Reading an antibody interface on ribosomal protein bS20

An isoleucine sits on one of the helices of bS20, an oily side chain in a protein crowded with lysine and arginine. It belongs to the site on our target, small ribosomal subunit protein bS20 from Verrucomicrobiota, against which we compare a series of antibody Fv variants. Every structure and change in binding here is computed, and none is measured at the bench.

The target sequence: MPNIKSAKRRMRSDEVKQTRNRGIKSSLKTAERRLDDAIKDGNKENTSSALKDVNSSYDRAAKHGVIHASKASRKKSRLAARANAAA

The starting antibody: VH: EVQLVQSGAEVKKPGSSVKVSCKASGGSLFFYAVSWVRQAPGQGLEWMGVIIPIVRVANYAQKFQGRVTITADESTSTAYMELSSLRSEDTAVYYCARSLSIESYLDYWGQGTLVTVSS VL: NFMLTQPHSVSESPGKTVTISCTRSSGSIDDNFVQWYQQRPGSAPTTVIYEDDERPSGVPDRFSGSIDSSSNSASLTISGLKTEDEADYYCQSYENSLGVRVFGGGTKLTVL

Predicted structure:
Amino acid sequence: MPNIKSAKRRMRSDEVKQTRNRGIKSSLKTAERRLDDAIKDGNKENTSSALKDVNSSYDRAAKHGVIHASKASRKKSRLAARANAAA
Amino acid sequence: EVQLVQSGAEVKKPGSSVKVSCKASGGSLFFYAVSWVRQAPGQGLEWMGVIIPIVRVANYAQKFQGRVTITADESTSTAYMELSSLRSEDTAVYYCARSLSIESYLDYWGQGTLVTVSS
Amino acid sequence: NFMLTQPHSVSESPGKTVTISCTRSSGSIDDNFVQWYQQRPGSAPTTVIYEDDERPSGVPDRFSGSIDSSSNSASLTISGLKTEDEADYYCQSYENSLGVRVFGGGTKLTVL
Repeated sequence: MPNIKSAKRRMRSDEVKQTRNRGIKSSLKTAERRLDDAIKDGNKENTSSALKDVNSSYDRAAKHGVIHASKASRKKSRLAARANAAA
Repeated sequence: EVQLVQSGAEVKKPGSSVKVSCKASGGSLFFYAVSWVRQAPGQGLEWMGVIIPIVRVANYAQKFQGRVTITADESTSTAYMELSSLRSEDTAVYYCARSLSIESYLDYWGQGTLVTVSS
Repeated sequence: NFMLTQPHSVSESPGKTVTISCTRSSGSIDDNFVQWYQQRPGSAPTTVIYEDDERPSGVPDRFSGSIDSSSNSASLTISGLKTEDEADYYCQSYENSLGVRVFGGGTKLTVL
């Protein structure tokens, strides 16, 4: 029967660079989750700090070609809007 | 060939902090994940956390959340682990280890750094 | 929040086969990959099996890994035992997809 491992094995059969980049993209999601948690907690200072951190991480990923610059810009814009809307 | 070279052994008093370095030679840590794993005398391996230096995102085991900070310096290809509020049970050999991704196996390990916490 | 339980020690004669078990206490062993590490005295660990049953380059084919879903366990099997195989062996899996690693307690292999 198909399971989660079958999907993960198919993903890991990719080229080394693609696997590495997928791991980096996954870590960006961790940073986004930290922002979302800070928003849910209503802590304005933690939200501002988490937004700064996730924006920096996206900028760095784009600078080094892990994600396209336009995608990083869209993500940063959506994350800022999310943080502002929760104020 | 890639080698991970760690800083030397340290003796610390309870309540203090320690910062262990892990420098890559023959390669780079920049695009990889770097985990820290410790081993108390006569005990097993314990994962402490990971950093992906290129994006400066770190994640920690729940047990160490609030006491551990993992960082990296891209220009020197060096990762650091700092553990604060040391206690005698923190006496251990601390290893850094590299992996291709956060879910890949740990393919290169440092030689280990003994940290002894005693009064 | 799970444990990986290994036997504390196993022993066997050169040329024979040994199997080291690794049982997951909660959640399914099938949901996350298992790695196996070898640690000789005084040395850092090295990988002998990754992704349940794959060998890194340079690891002899007498090392093999397997999964038994019914017992919720992984196994490391070493055939044709050599005295240099005497080491501690750790299994490792993941708590979640965010890469949180959990090690088994370790098994000391003695080769008579």

Numbering runs sequentially along each chain, with no antibody scheme applied. Antibody residues carry a VH or VL prefix, and our isoleucine is target I24. Each trial is compared with the parent sequence, meaning the best design up to that point.

Trial 1. How does VH I54→Q change affinity for the target?

Prediction: It probably lowers it. In the parent sequence, this CDR-H2 isoleucine rests against target I24 and H64 while its backbone hydrogen-bonds to target R60. The glutamine variant cannot be placed reliably on the target, so there are no new contacts to inspect. A polar amide is plausibly a poor partner for this oily patch. The parent sequence stays.

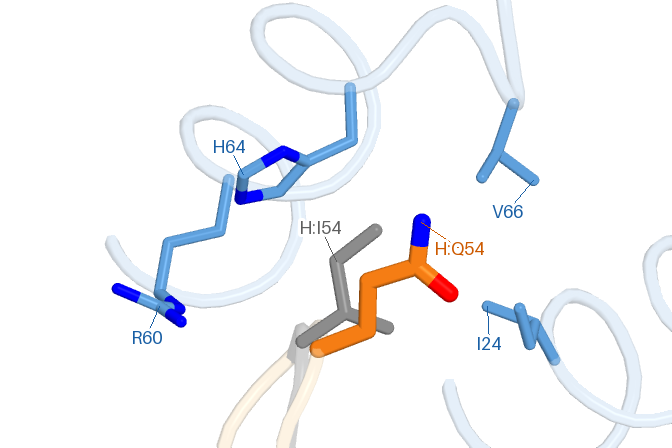
VH I54→Q, with the old side chain in gray, the new one in orange, and target I24, R60, H64 and V66 in blue. The close-ups each come from a single predicted structure, whose polar contacts are dashed; the discussion ignores those that don't recur across predictions.

Trial 2. Is binding preserved in the VH I54→L variant?

Prediction: Preserved and improved. Leucine keeps all of isoleucine's contacts and also reaches target V66. The two side chains are the same size, but leucine branches farther from the backbone, which may fit the patch better. Elsewhere, VL E51 gains a backbone hydrogen bond with target R9 and stops packing against target R12. The mutation is carried forward.

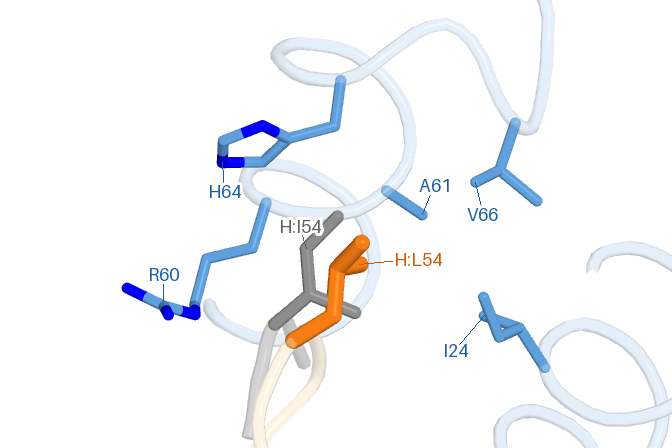
VH I54→L among target I24, R60, A61, H64 and V66.

Trial 3. Does the VH F31→E variant hold the target more tightly?

Prediction: Seemingly yes. The CDR-H1 phenylalanine lies against target R20. Glutamate does the same and adds a salt bridge to that arginine, a likely source of the gain. It joins the parent sequence.

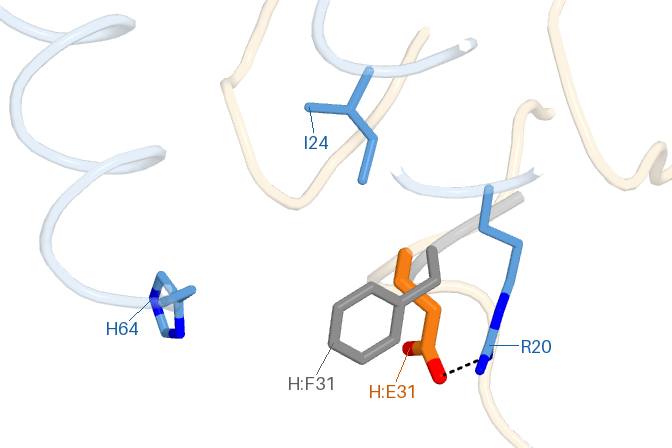
VH F31→E with target R20, I24 and H64.

Trial 4. What does VL F33→E do to affinity?

Prediction: It probably lowers it. The CDR-L1 ring leans on target K5, K8 and R9, yet glutamate finds no lasting partner among these positive charges. Target K5 also loses its backbone hydrogen bond with VL N32 and its salt bridge with VL D52, and this wider disturbance may explain the drop. Opposite charges do not pair merely by being nearby. The mutation is dropped.

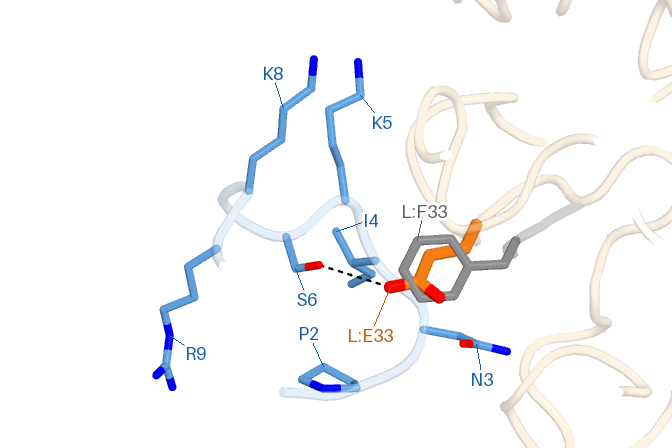
VL F33→E beside the target's N-terminal stretch, including K5, K8 and R9.

Trial 5. Is binding preserved with VH E31→I?

Prediction: No, it is reduced. Isoleucine still touches target R20 but cannot form the salt bridge. A bulky nonpolar group seems to suit this charged neighbor less well than an acid does. Glutamate stays.

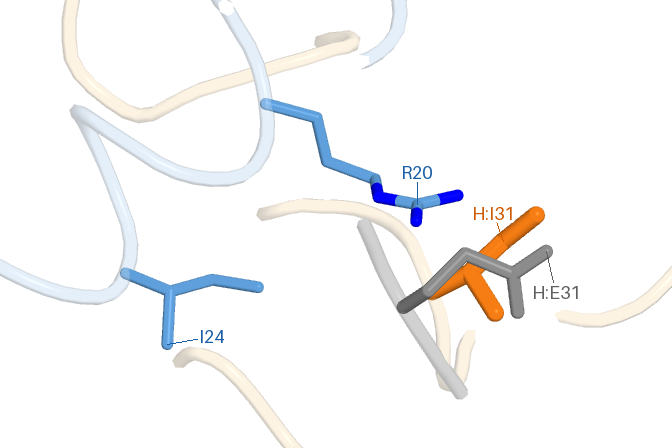
VH E31→I with target R20 and I24.

Trial 6. Does VL D31→E tighten the antibody's hold?

Prediction: Seemingly not; its grip stays similar. The CDR-L1 aspartate only grazes target K5, and the longer glutamate settles on no target residue. With little lost and nothing gained, the parent sequence stands.

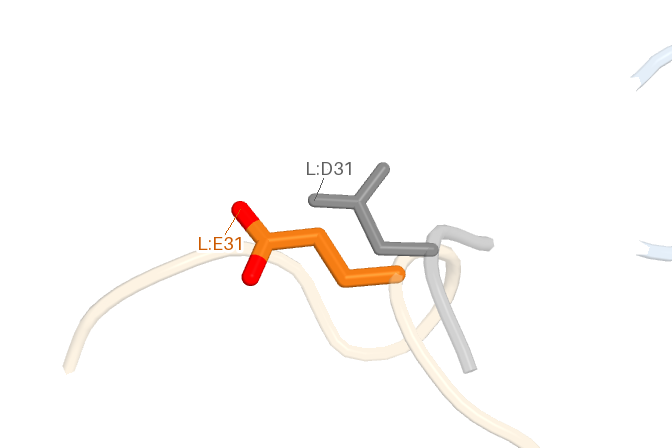
VL D31→E, with no target residue near enough to draw.

Trial 7. How does VH I102→W change affinity?

Prediction: It probably raises it, by a wide margin. This CDR-H3 isoleucine just brushes target S26, whereas tryptophan lies against target S27 and T30. Those small side chains sit about a helical turn apart, and the broad indole ring probably covers surface that isoleucine cannot reach. Tryptophan enters the parent sequence.

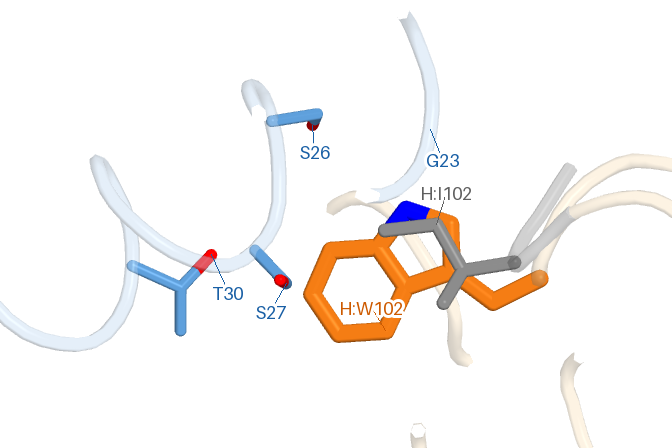
VH I102→W alongside target G23, S26, S27 and T30.

Trial 8. Is binding preserved when VH E31→G and VL E54→Q come together?

Prediction: Yes, essentially preserved. Glycine gives up the salt bridge to target R20 and makes only glancing contact with it and target I24. In CDR-L2, glutamine loses glutamate's packing and salt bridge with target R12. Also gone are the hydrogen bond from VH Y32 to target R20, the backbone bond from VH P53 to target R60, and the contact of VH L54 with target V66.

The contacts do not explain why these losses cost so little, and the pair's separate effects are unknown. Neither mutation is kept.

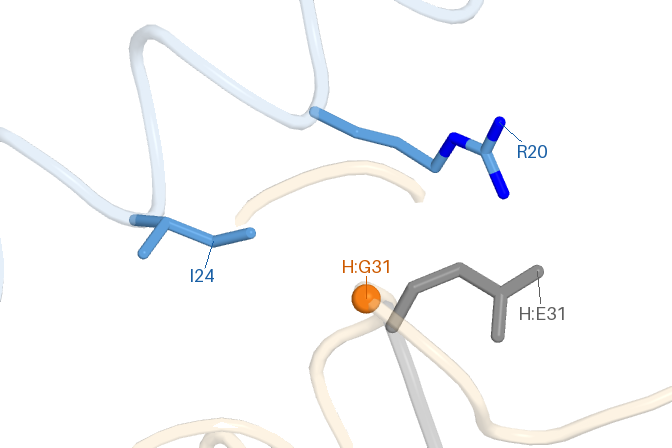
VH E31→G with target R20 and I24.

Trial 9. Does the VL N96→S variant hold on more tightly?

Prediction: Apparently not; the grip is much the same. Neither asparagine nor serine engages the target consistently from this CDR-L3 position, so there is little for the swap to change. Asparagine remains.

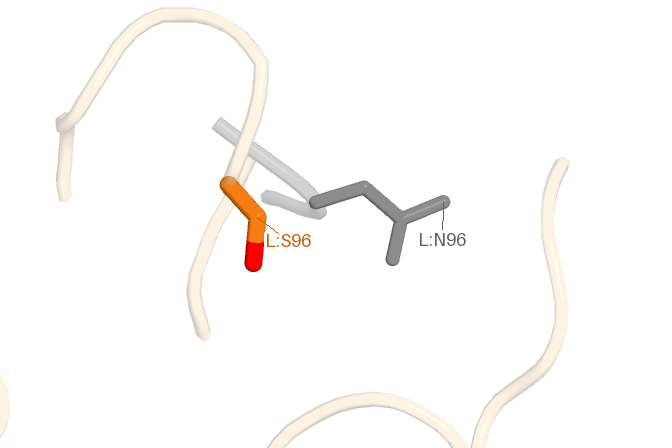
VL N96→S, with no target residue within drawing range.

Trial 10. What happens to affinity with VH E103→Q?

Prediction: It is probably unchanged. Removing this CDR-H3 charge ends a salt bridge with target K8, and glutamine rests against target I4 instead. One contact may offset the other, or both may contribute little. The parent sequence keeps glutamate.

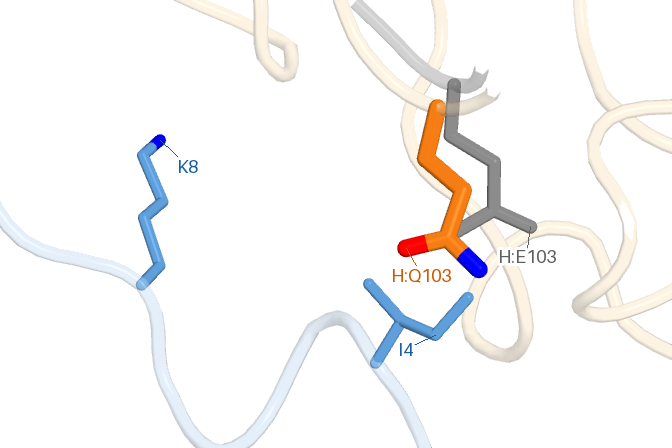
VH E103→Q with target I4 and K8.

Trial 11. Is binding preserved in the variant combining VH Y105→P and VL F33→H?

Prediction: Preserved and improved. Neither tyrosine nor proline makes a stable target contact from CDR-H3, and histidine gives up phenylalanine's packing against target K5, K8 and R9. The contacts therefore leave the gain unexplained. Proline restricts the backbone and might steady its loop, but neither mutation is tested alone, so neither can take the credit. Both are carried forward.

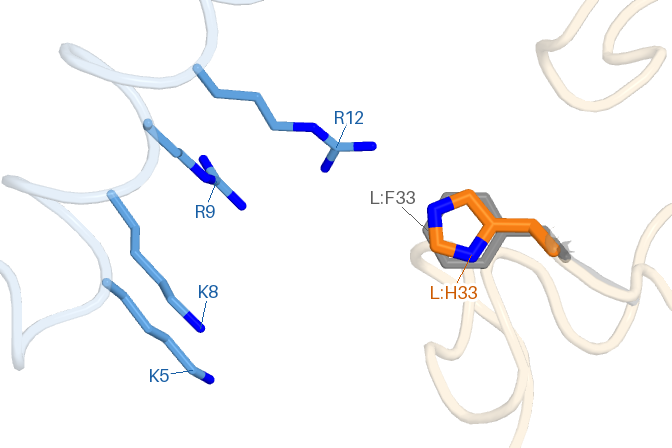
VL F33→H with target K5, K8, R9 and R12.

Trial 12. Do VH I52→L and VH L54→N together give a tighter hold?

Prediction: Seemingly not; the grip loosens sharply. In the parent sequence both residues touch target I24, and VH L54 also meets target H64 and V66. The variant yields no trustworthy bound arrangement. Asparagine is a reasonable suspect, given how glutamine fares at that position, but its effect cannot be separated from that of VH I52→L. Both are discarded.

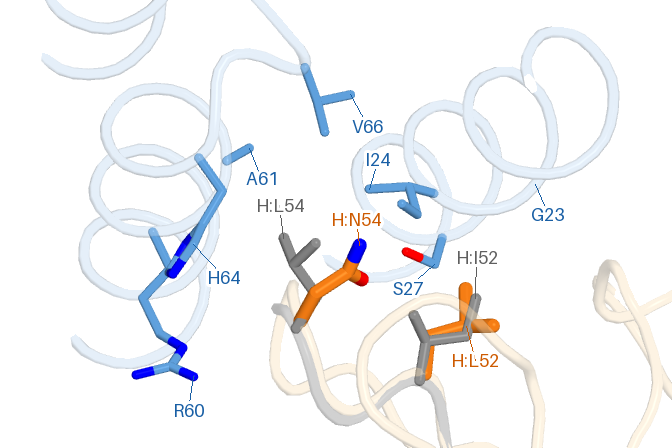
VH I52→L and VH L54→N laid onto the parent sequence's pose, with target residues including I24, S27, H64 and V66.

Trial 13. How does VH L54→Y change affinity?

Prediction: It probably lowers it a great deal. Tyrosine still touches target I24, H64 and V66, but the backbone hydrogen bond to target R60 disappears. Target R20 also loses its salt bridge with VH E31 and its hydrogen bond with VH Y32. The larger ring may push the neighboring loops out of position. Leucine stays.

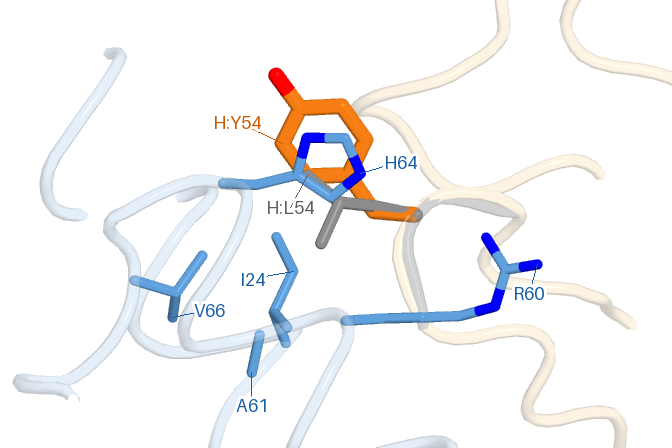
VH L54→Y among target I24, R60, A61, H64 and V66.

Trial 14. Is binding preserved with VH V55→E?

Prediction: No, it is greatly reduced. This CDR-H2 valine nestles among target I24, L28, S57 and A61, with a backbone hydrogen bond to that serine. The glutamate variant has no dependable modelled position on the target. Burying a larger, charged group in a mostly nonpolar pocket is likely to be costly, even on such a basic protein. Valine is retained.

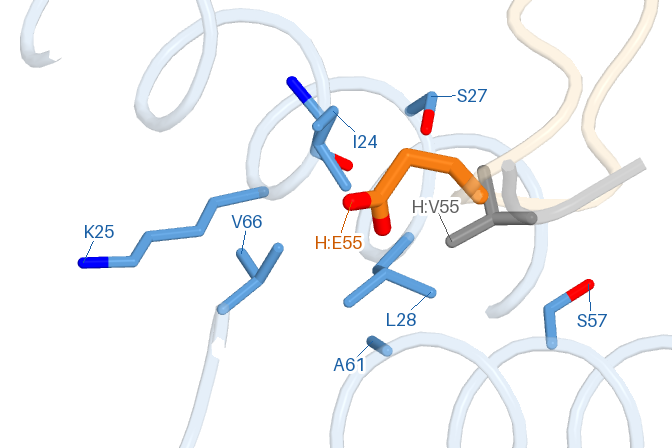
VH V55→E laid onto the parent sequence's pose, with target residues including I24, L28, S57 and A61.

Trial 15. Does the VL L98→M variant grip more tightly?

Prediction: Seemingly not; its hold stays similar. The CDR-L3 leucine skims target R33, and methionine skims both target T30 and R33. Such faint contacts probably count for little, and the mutation is left out.

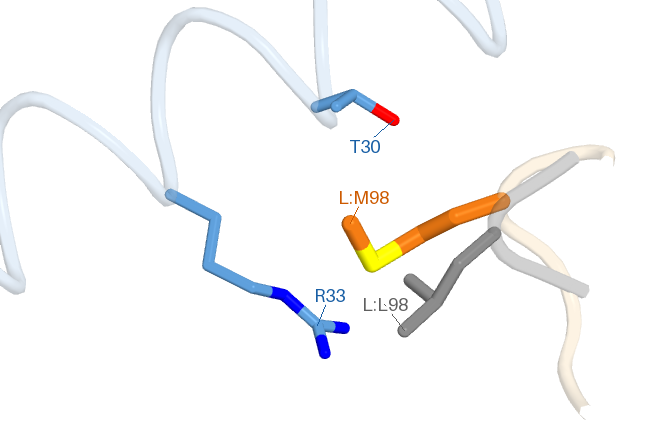
VL L98→M with target T30 and R33.

Trial 16. What does VH L100→D do to affinity?

Prediction: It probably leaves it unchanged. The CDR-H3 leucine spans target V16, T19 and R20, while aspartate touches only the threonine. The contacts do not show why that loss is tolerated, though the positive surroundings may accommodate an acid. The parent sequence keeps leucine.

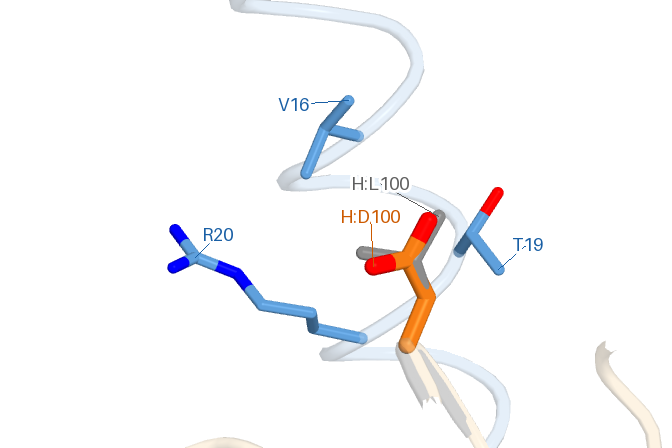
VH L100→D with target V16, T19 and R20.

The best design overall comes from trial 11 and is predicted to bind far better than the start, with a confidently modelled interface. It carries VH F31→E, VH I54→L, VH I102→W, VH Y105→P and VL F33→H.

Its sequence: VH: EVQLVQSGAEVKKPGSSVKVSCKASGGSLFEYAVSWVRQAPGQGLEWMGVIIPLVRVANYAQKFQGRVTITADESTSTAYMELSSLRSEDTAVYYCARSLSWESPLDYWGQGTLVTVSS VL: NFMLTQPHSVSESPGKTVTISCTRSSGSIDDNHVQWYQQRPGSAPTTVIYEDDERPSGVPDRFSGSIDSSSNSASLTISGLKTEDEADYYCQSYENSLGVRVFGGGTKLTVL

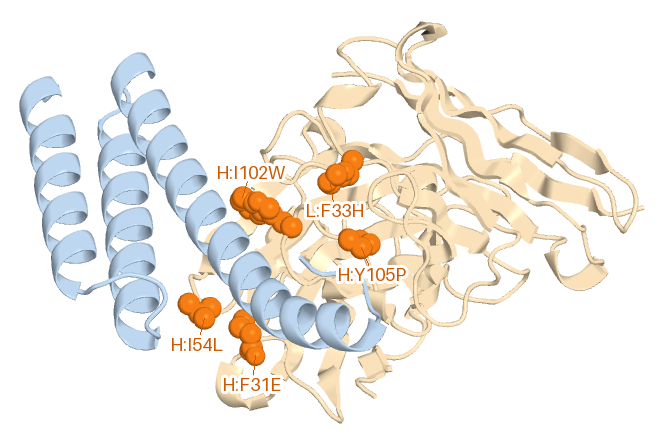
The whole final complex, with the target in pale blue, the antibody in pale orange, and side chains that differ from the start as orange spheres.

So what does bS20 want from a binder? The predictions favor an interface carried by VH, with the aliphatic side chains of VH I52, L54 and V55 gathered around target I24. Leucine is the best residue tried at VH 54, and valine suits the pocket at VH 55. Backbone hydrogen bonds from this loop to target R34, S57 and R60 accompany the packing.

Around that core, they strongly favor tryptophan's broad ring at VH 102, which in the final model covers target S27 and T30 and hydrogen-bonds to target S26. At VH 31, facing target R20, they prefer glutamate to bulky nonpolar residues, although the glycine-containing variant suggests the salt bridge is dispensable. Proline at VH 105 and histidine at VL 33 are favored as a pair.

VH 100 and 103 and VL 31, 96 and 98 tolerate the mutations tried, without benefit. The predictions argue against glutamate at VL 33 and, above all, against disturbing the core with a polar amide or a bulky tyrosine at VH 54, or an acid at VH 55.